# Design review: a nanobody against UPF0125 protein KDG44_14005

The target was UPF0125 protein KDG44_14005 from Pseudomonadota, possibly just one domain of it.

Target sequence: MRIQVELAWSPRAGEVQLLTLTLPQGATIADAIAKAVARGVWDSPPELAPAVWGRARDASHPLRDGDRLELLRPLAADPMEARRRRHRGARQAKK

Starting nanobody: QVQLVESGGGLVQAGGSLRLSCAASGFTSSIILGGWYRQAPGKEREFVAAIIMSGGTTYYADSVKGRFTISRDNAKNTVYLQMNSLKPEDTAVYYCAVAVNSSKRPYWASFYWGQGTQVTVSS

The two are predicted to dock like this:
């Protein structure tokens, strides 16, 4: 049994690349990182902030068939992530 | 602070075997995955093998499948690479790498690298 996960990653600021990963059922984000590394996505993996459908998840999070996984770079290298974090913080302040 | 210490490199004749070890210490968060990369002179660093520390799932570069075996010992926070049927083309500096959950930023994964150990395979 296998699942397919769409990986979005940034080789450089402002650029997004897509790759479909085939993983065994029960695979986690850690499995996707290892597969992406094996596929040559990075020569030296940067610090990563994984997200599934736009929500932050740690590497142990299980993946489902059809998931969209983002392996994005740290905030200093991604101005769009800084804007998303300000919006998220504003929403969390509502009660 | 995380420290990675590689050992087990050396000079070996073609067809021989070596076992590399990578002991990780100084971390405050769990290791997510361990791996080995290598870099020959004048070439880019290339992936060799990776292992998911919790479940033990392994991944290999095509060039080493069937000859190299990655394993881990979670009690010792150690990752191993058993290299059999070595070829002169395997000559390189081998680097251990681990991905660790960041202790400072929730959900982030950070990668740490060892200083490398030389493997030389003579014909």
């Amino acid at each position: 049994m296998r699942i397919q996960v769409e990986l979005a990653w940034s080789p450089r600021a402002g650029e997004v690349q897509l790759l479909t990963l085939t993983l065994p059922q029960g695979a986690t984000i850690a499995d996707a990182i290892a597969k992406a590394v094996a596929r040559g996505v990075w020569d030296s993996p940067p610090e990563l902030a994984p997200a599934v459908w736009g929500r932050a998840r740690d590497a142990s999070h299980p993946l489902r068939d059809g998931d969209r996984l983002e392996l994005l770079r740290p905030l200093a290298a991604d101005p769009m992530e800084a804007r998303r974090r300000r919006h998220r913080g504003a929403r969390q302040a509502k009660k | 602070q995380v420290q990675l210490v590689e050992s087990g490199g050396g000079l070996v004749q073609a067809g021989g075997s070596l076992r590399l070890s990578c002991a990780a210490s100084g971390f405050t968060s769990s290791i997510i995955l361990g791996g080995w990369y290598r870099q020959a002179p004048g070439k880019e660093r290339e992936f060799v093998a990776a292992i998911i520390m919790s479940g033990g799932t392994t991944y290999y570069a095509d060039s080493v499948k069937g000859r190299f075996t990655i394993s881990r010992d979670n009690a010792k926070n150690t990752v191993y690479l058993q290299m059999n049927s070595l070829k002169p083309e395997d000559t390189a500096v081998y680097y251990c790498a681990v991905a660790v959950n960041s202790s400072k930023r929730p959900y982030w994964a950070s990668f740490y690298w060892g200083q490398g150990t030389q493997v030389t395979v003579s014909s």

The site comprised a target helix (A30 to A38), a loop with acidic and hydrophobic residues (D43 to P50), a second loop (A56 to A59) and the area around P74. The binder's CDR1 and CDR2 mainly faced the helix, CDR3 lay along the loops, and framework residues touched the helix and first loop. Numbering is sequential along each chain and follows no antibody scheme.

All structures were modeled, so every binding effect here is a prediction rather than a measurement. Each step mutated the incumbent, the best binder up to that point.

## Step 1: Y59->R and Y107->R

Against the incumbent, this variant lost heavily on predicted affinity. In CDR2, Y59 had hydrogen-bonded to target D31 and rested against A34 and K35. In CDR3, Y107 had covered target A56, R57 and D58. No reliable complex emerged, so neither arginine could be blamed individually.

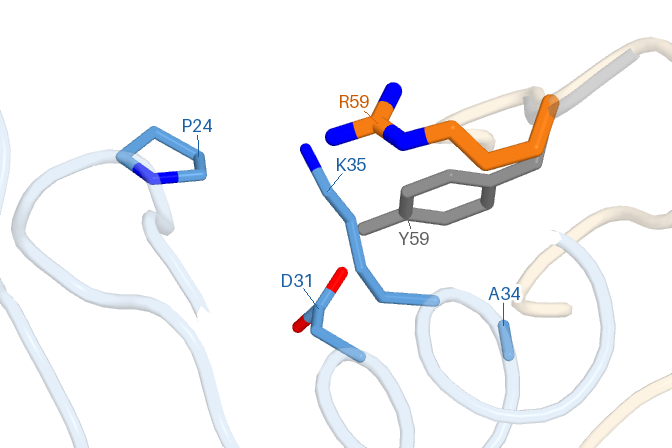
Y59->R near target D31, A34 and K35, with the old side chain gray, the new one orange and target residues blue. Each close-up shows one of several predicted models, with close polar atoms joined by dashes; the text follows the consensus of the predictions, so the two can differ.

## Step 2: Y107->H and F111->I

The model said this pair weakened the interface. H107 stayed against target A56 and R57 and hydrogen-bonded to D58. In CDR3, F111 had leaned on target P45 and L48, whereas I111 only grazed P45 to E47. Lost hydrophobic contact was a plausible cause, though unproven in a double mutant.

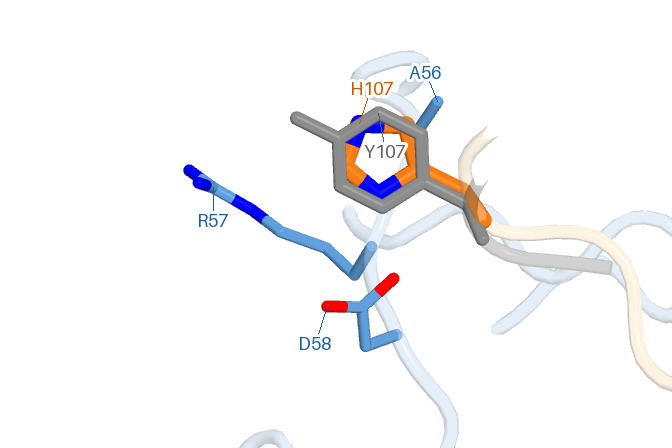
Y107->H beside target A56, R57 and D58.

## Step 3: N101->A

This mutation was a large downgrade to predicted binding. N101, in CDR3, had only brushed target D58, yet the alanine variant could not be placed with confidence. That faint contact did not explain the loss; the asparagine may have supported the loop's shape.

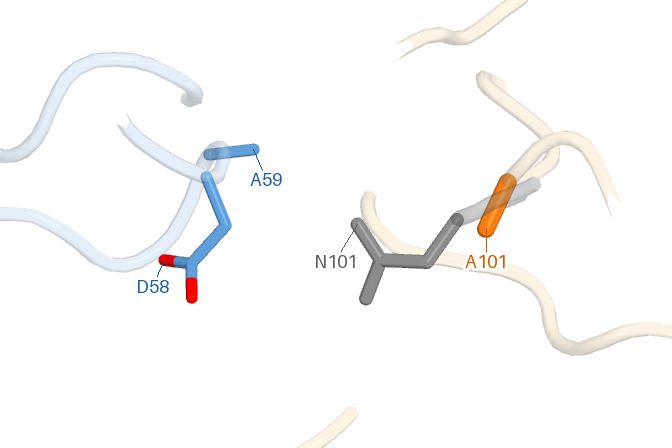
N101->A near target D58 and A59.

## Step 4: F111->E

With F111->E, predicted affinity fell far below the incumbent's, and no dependable binding mode was found. A carboxylate probably suited neither the greasy surface of target P45 and L48 nor the neighboring acidic E47.

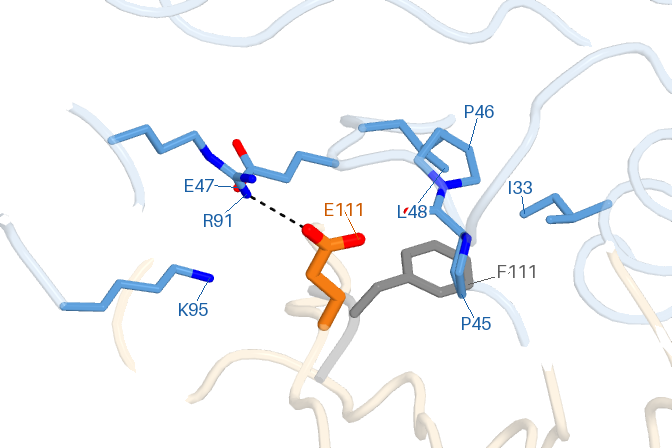
F111->E near target P45, P46, E47 and L48.

## Step 5: I32->L and Y107->E

This variant lost to the incumbent by a wide margin on predicted affinity. I32, in CDR1, had touched target A30 and A59, and the second mutation traded a ring for an acid near target D58. Repulsion was possible, but with no trustworthy complex the cause stayed open.

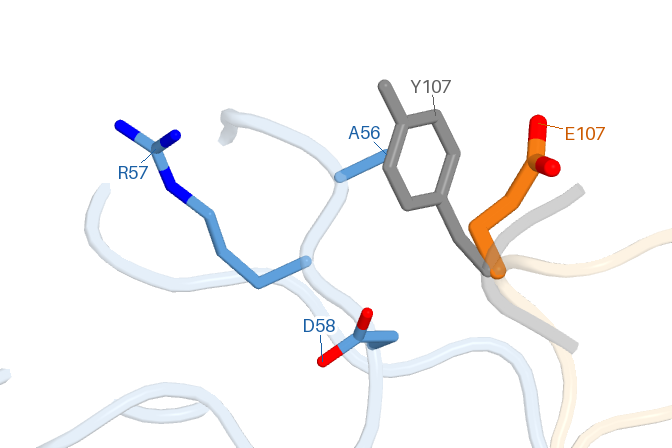
Y107->E beside target A56, R57 and D58.

## Step 6: Y59->I and F111->W

The model said these mutations greatly weakened the interface. Isoleucine could not supply Y59's hydrogen bond to target D31, and tryptophan added bulk near target P45. The variant did not dock convincingly, and the two effects could not be separated.

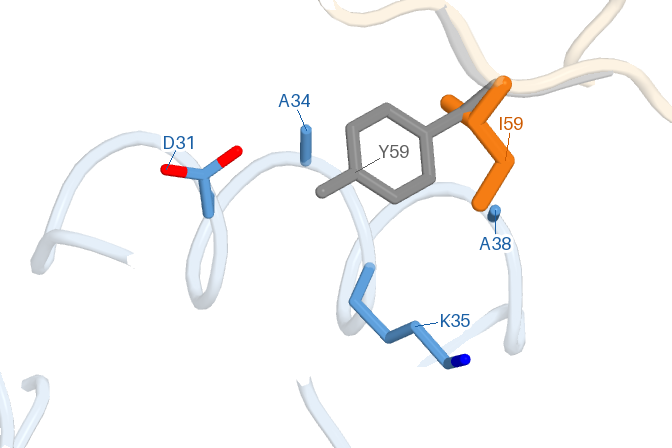
Y59->I near target D31, A34, K35 and A38.

## Step 7: L33->F

L33->F counted as a downgrade to modeled binding. This CDR1 leucine had sat against target I33; phenylalanine met A34 and P45 instead, and the binder moved. W108 gained target I33 and P50, but I32 left A30 and Y107 left A56 and R57. The ring seemed too bulky for the original arrangement.

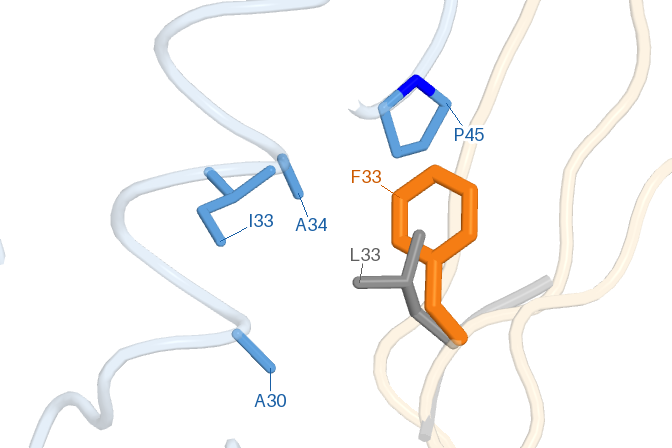
L33->F among target A30, I33, A34 and P45.

## Step 8: S110->G

Predicted affinity decreased with S110->G. The CDR3 serine's hydrogen bond to target E47 disappeared, the binder resettled, and its L33 parted from target I33. The missing hydroxyl, or glycine's flexibility, may have loosened the loop.

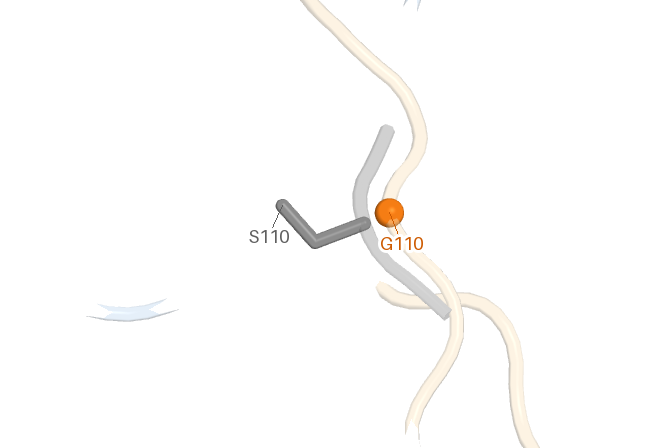
S110->G in the binder.

## Step 9: R105->G

Against the incumbent, R105->G lost on predicted affinity. It removed a CDR3 salt bridge to target E47. The binder's K104 took over that pairing, but W108 lost target L48 and framework W113 lost S44. A substitute charge was apparently not enough.

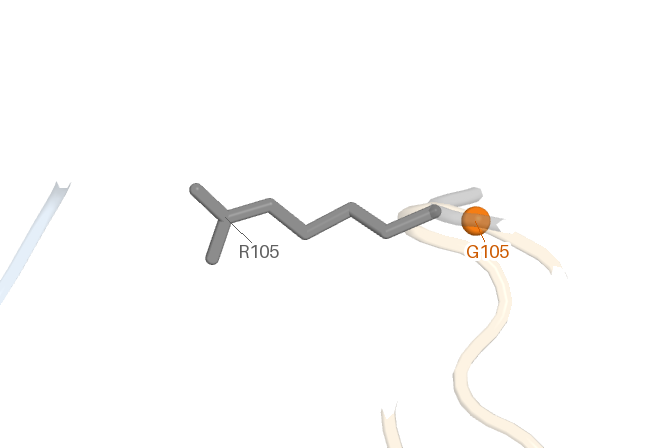
R105->G in the binder.

## Step 10: W108->I

The model said W108->I strengthened the interface, and the variant became the incumbent. The CDR3 tryptophan had spread over target E47, L48, A49, R73 and P74, while isoleucine kept E47, A49 and P74. The contacts did not explain the gain, though a compact hydrophobe may have fitted more easily.

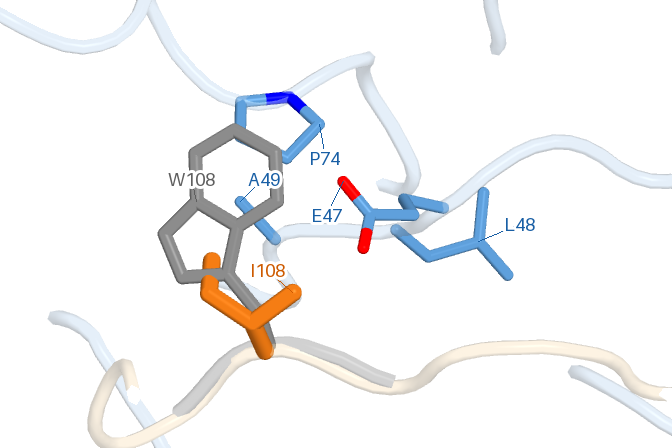
W108->I beside target E47, L48, A49 and P74.

## Step 11: A50->W and Y59->R

This CDR2 pair was a severe downgrade to predicted binding, and yielded no credible complex. A50 had just reached target A34, so tryptophan may have crowded the helix. Arginine again displaced Y59 from beside target D31 and K35, and could equally have been responsible.

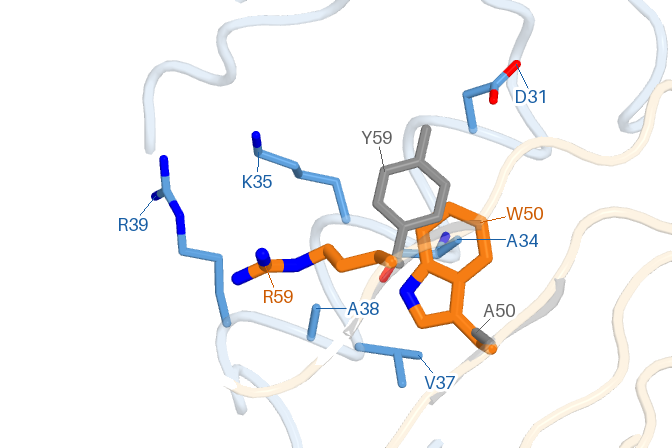
A50->W and Y59->R near target D31, A34, K35, V37 and A38.

## Step 12: L33->I and I52->V

With this pair, predicted affinity rose above the incumbent's, and both mutations were carried forward. The binder's I33 still met target I33 and A34, and V52 in CDR2 still met A30 and D31. Y59 gained target A38 while giving up its hydrogen bond to D31, so that bond looked dispensable. The branched side chains may together have seated the helix better.

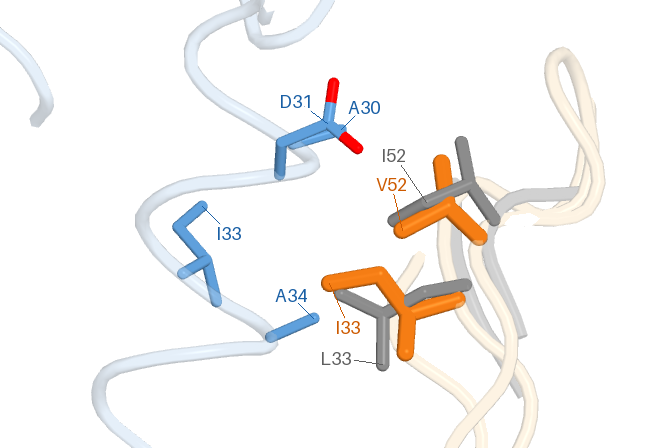
L33->I and I52->V against target A30, D31, I33 and A34.

## Step 13: S110->T and F111->Y

This variant roughly tied the incumbent on predicted affinity and was not adopted. T110 preserved the hydrogen bond to target E47, and Y111 held P45 but not L48. Retaining a hydroxyl and a ring was apparently sufficient.

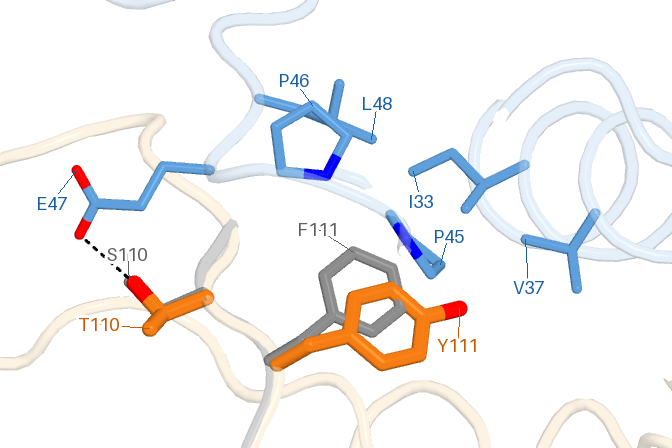
S110->T and F111->Y near target P45, P46, E47 and L48.

## Step 14: A109->Y

The model said A109->Y sharply weakened the interface. This CDR3 position kept its backbone hydrogen bond to target L48, while the tyrosine reached P50, D58 and A59 and bonded to A59's backbone. However, the binder's I32 lost target A30 and A59, and R105 lost its salt bridge to E47. Those losses seemingly outweighed the additions.

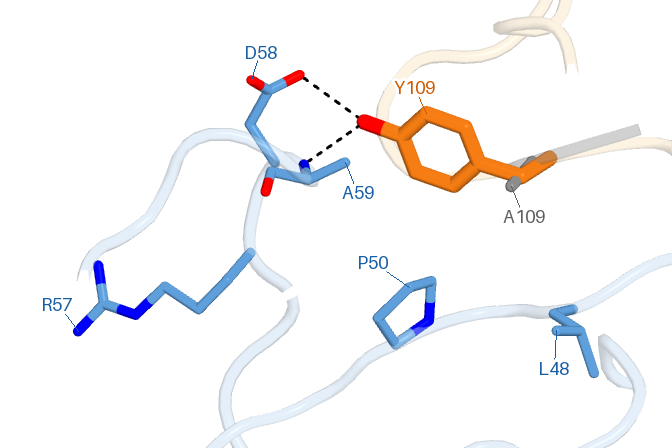
A109->Y among target L48, P50, D58 and A59.

## Step 15: A109->Y and F111->W

Together these were an upgrade to predicted binding, giving a new incumbent. Y109 again bonded to the backbones of target L48 and A59 and lay against P50. W111 kept target P45, exchanged L48 for V37 and hydrogen-bonded to P46's backbone. The binder's I32 lost only target A30, and the R105 salt bridge survived.

Only W111 distinguished this variant from step 14, so it made the difference alongside Y109, perhaps by anchoring CDR3. It was never tested alone.

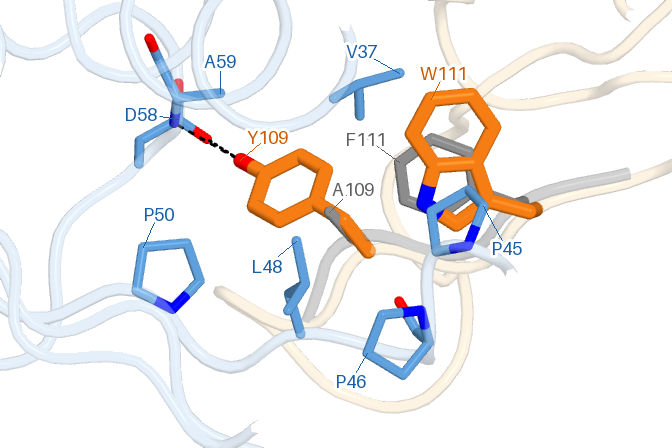
A109->Y and F111->W near target V37, P45, P46, L48, P50 and A59.

## Step 16: I108->F and Y109->V

Predicted affinity about matched the incumbent's, which stayed in place. F108 touched target E47 and A49 but not P74. V109 kept the L48 backbone bond and P50, without reaching A59. I32 regained target A30, while W111 lost its bond to P46. These exchanges may have canceled out.

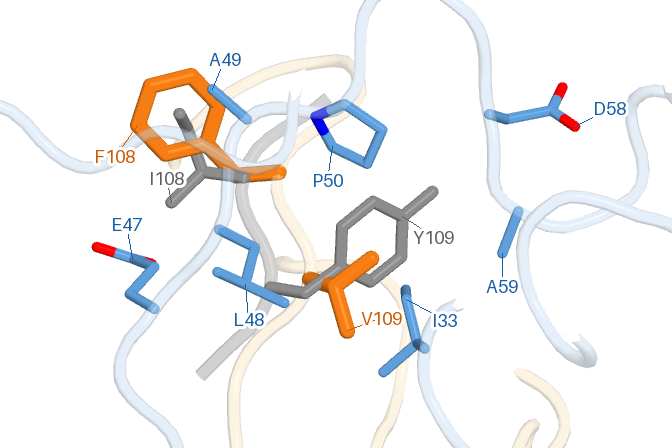
I108->F and Y109->V near target E47, L48, A49, P50 and A59.

## Step 17: Y59->E and W111->V

Against the incumbent, this variant lost badly on predicted affinity. E59 kept the helix contacts and added a salt bridge to target K35, but V111 only skimmed P45 and P46. The binder's I33 shifted from target A34 to A30, I32 lost A59, and V52 lost D31. Removing the large ring at 111 was a likely contributor, though not isolated.

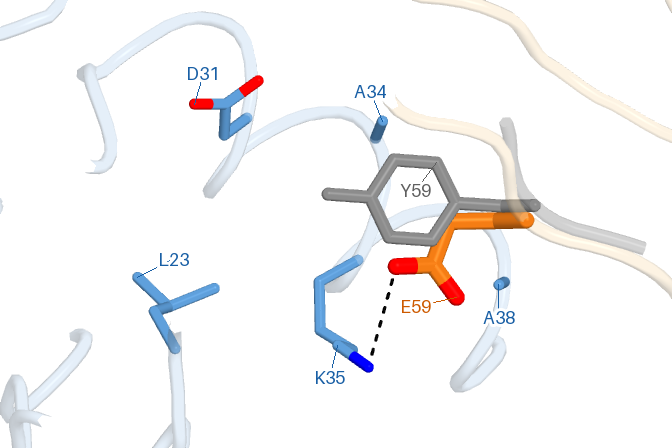
Y59->E near target D31, A34, K35 and A38.

## The final design

The best design came from step 15 and carried L33->I, I52->V, W108->I, A109->Y and F111->W. Its interface was modeled with confidence, and its predicted binding far exceeded that of the start.

Final sequence: QVQLVESGGGLVQAGGSLRLSCAASGFTSSIIIGGWYRQAPGKEREFVAAIVMSGGTTYYADSVKGRFTISRDNAKNTVYLQMNSLKPEDTAVYYCAVAVNSSKRPYIYSWYWGQGTQVTVSS

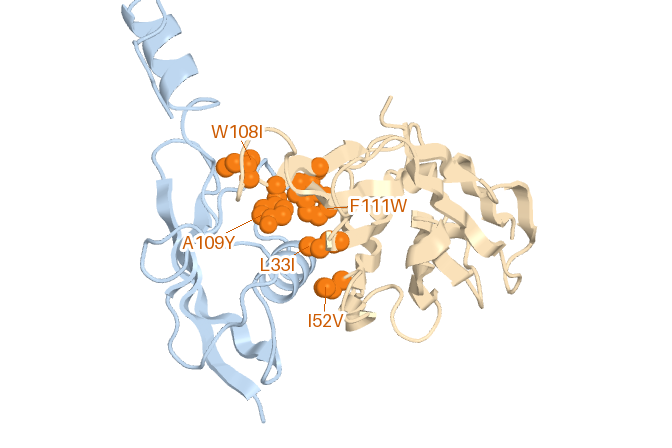
The final complex, with the target pale blue, the binder pale orange and side chains that differ from the start as orange spheres.

## What this target wants

Against the target helix, the predictions favored compact aliphatic side chains at binder positions 33 and 52, and disfavored phenylalanine at 33. Tyrosines at binder 59 and 107 were the safest choices: every replacement fared worse, although always alongside another mutation.

Along the target's P45 to P50 stretch, they favored an aromatic at binder 111, with tryptophan in the best design. Position 108 preferred isoleucine to tryptophan. Position 109 supplied a backbone bond to target L48, and tyrosine there succeeded only with W111. Target E47 was best served by binder R105 and a small hydroxyl side chain at 110.

The predictions argued against an acid at binder 111, glycine at 105 or 110, and alanine at 101, and cast doubt on smaller aliphatics at 111. They also cautioned against adding contacts at the expense of existing ones.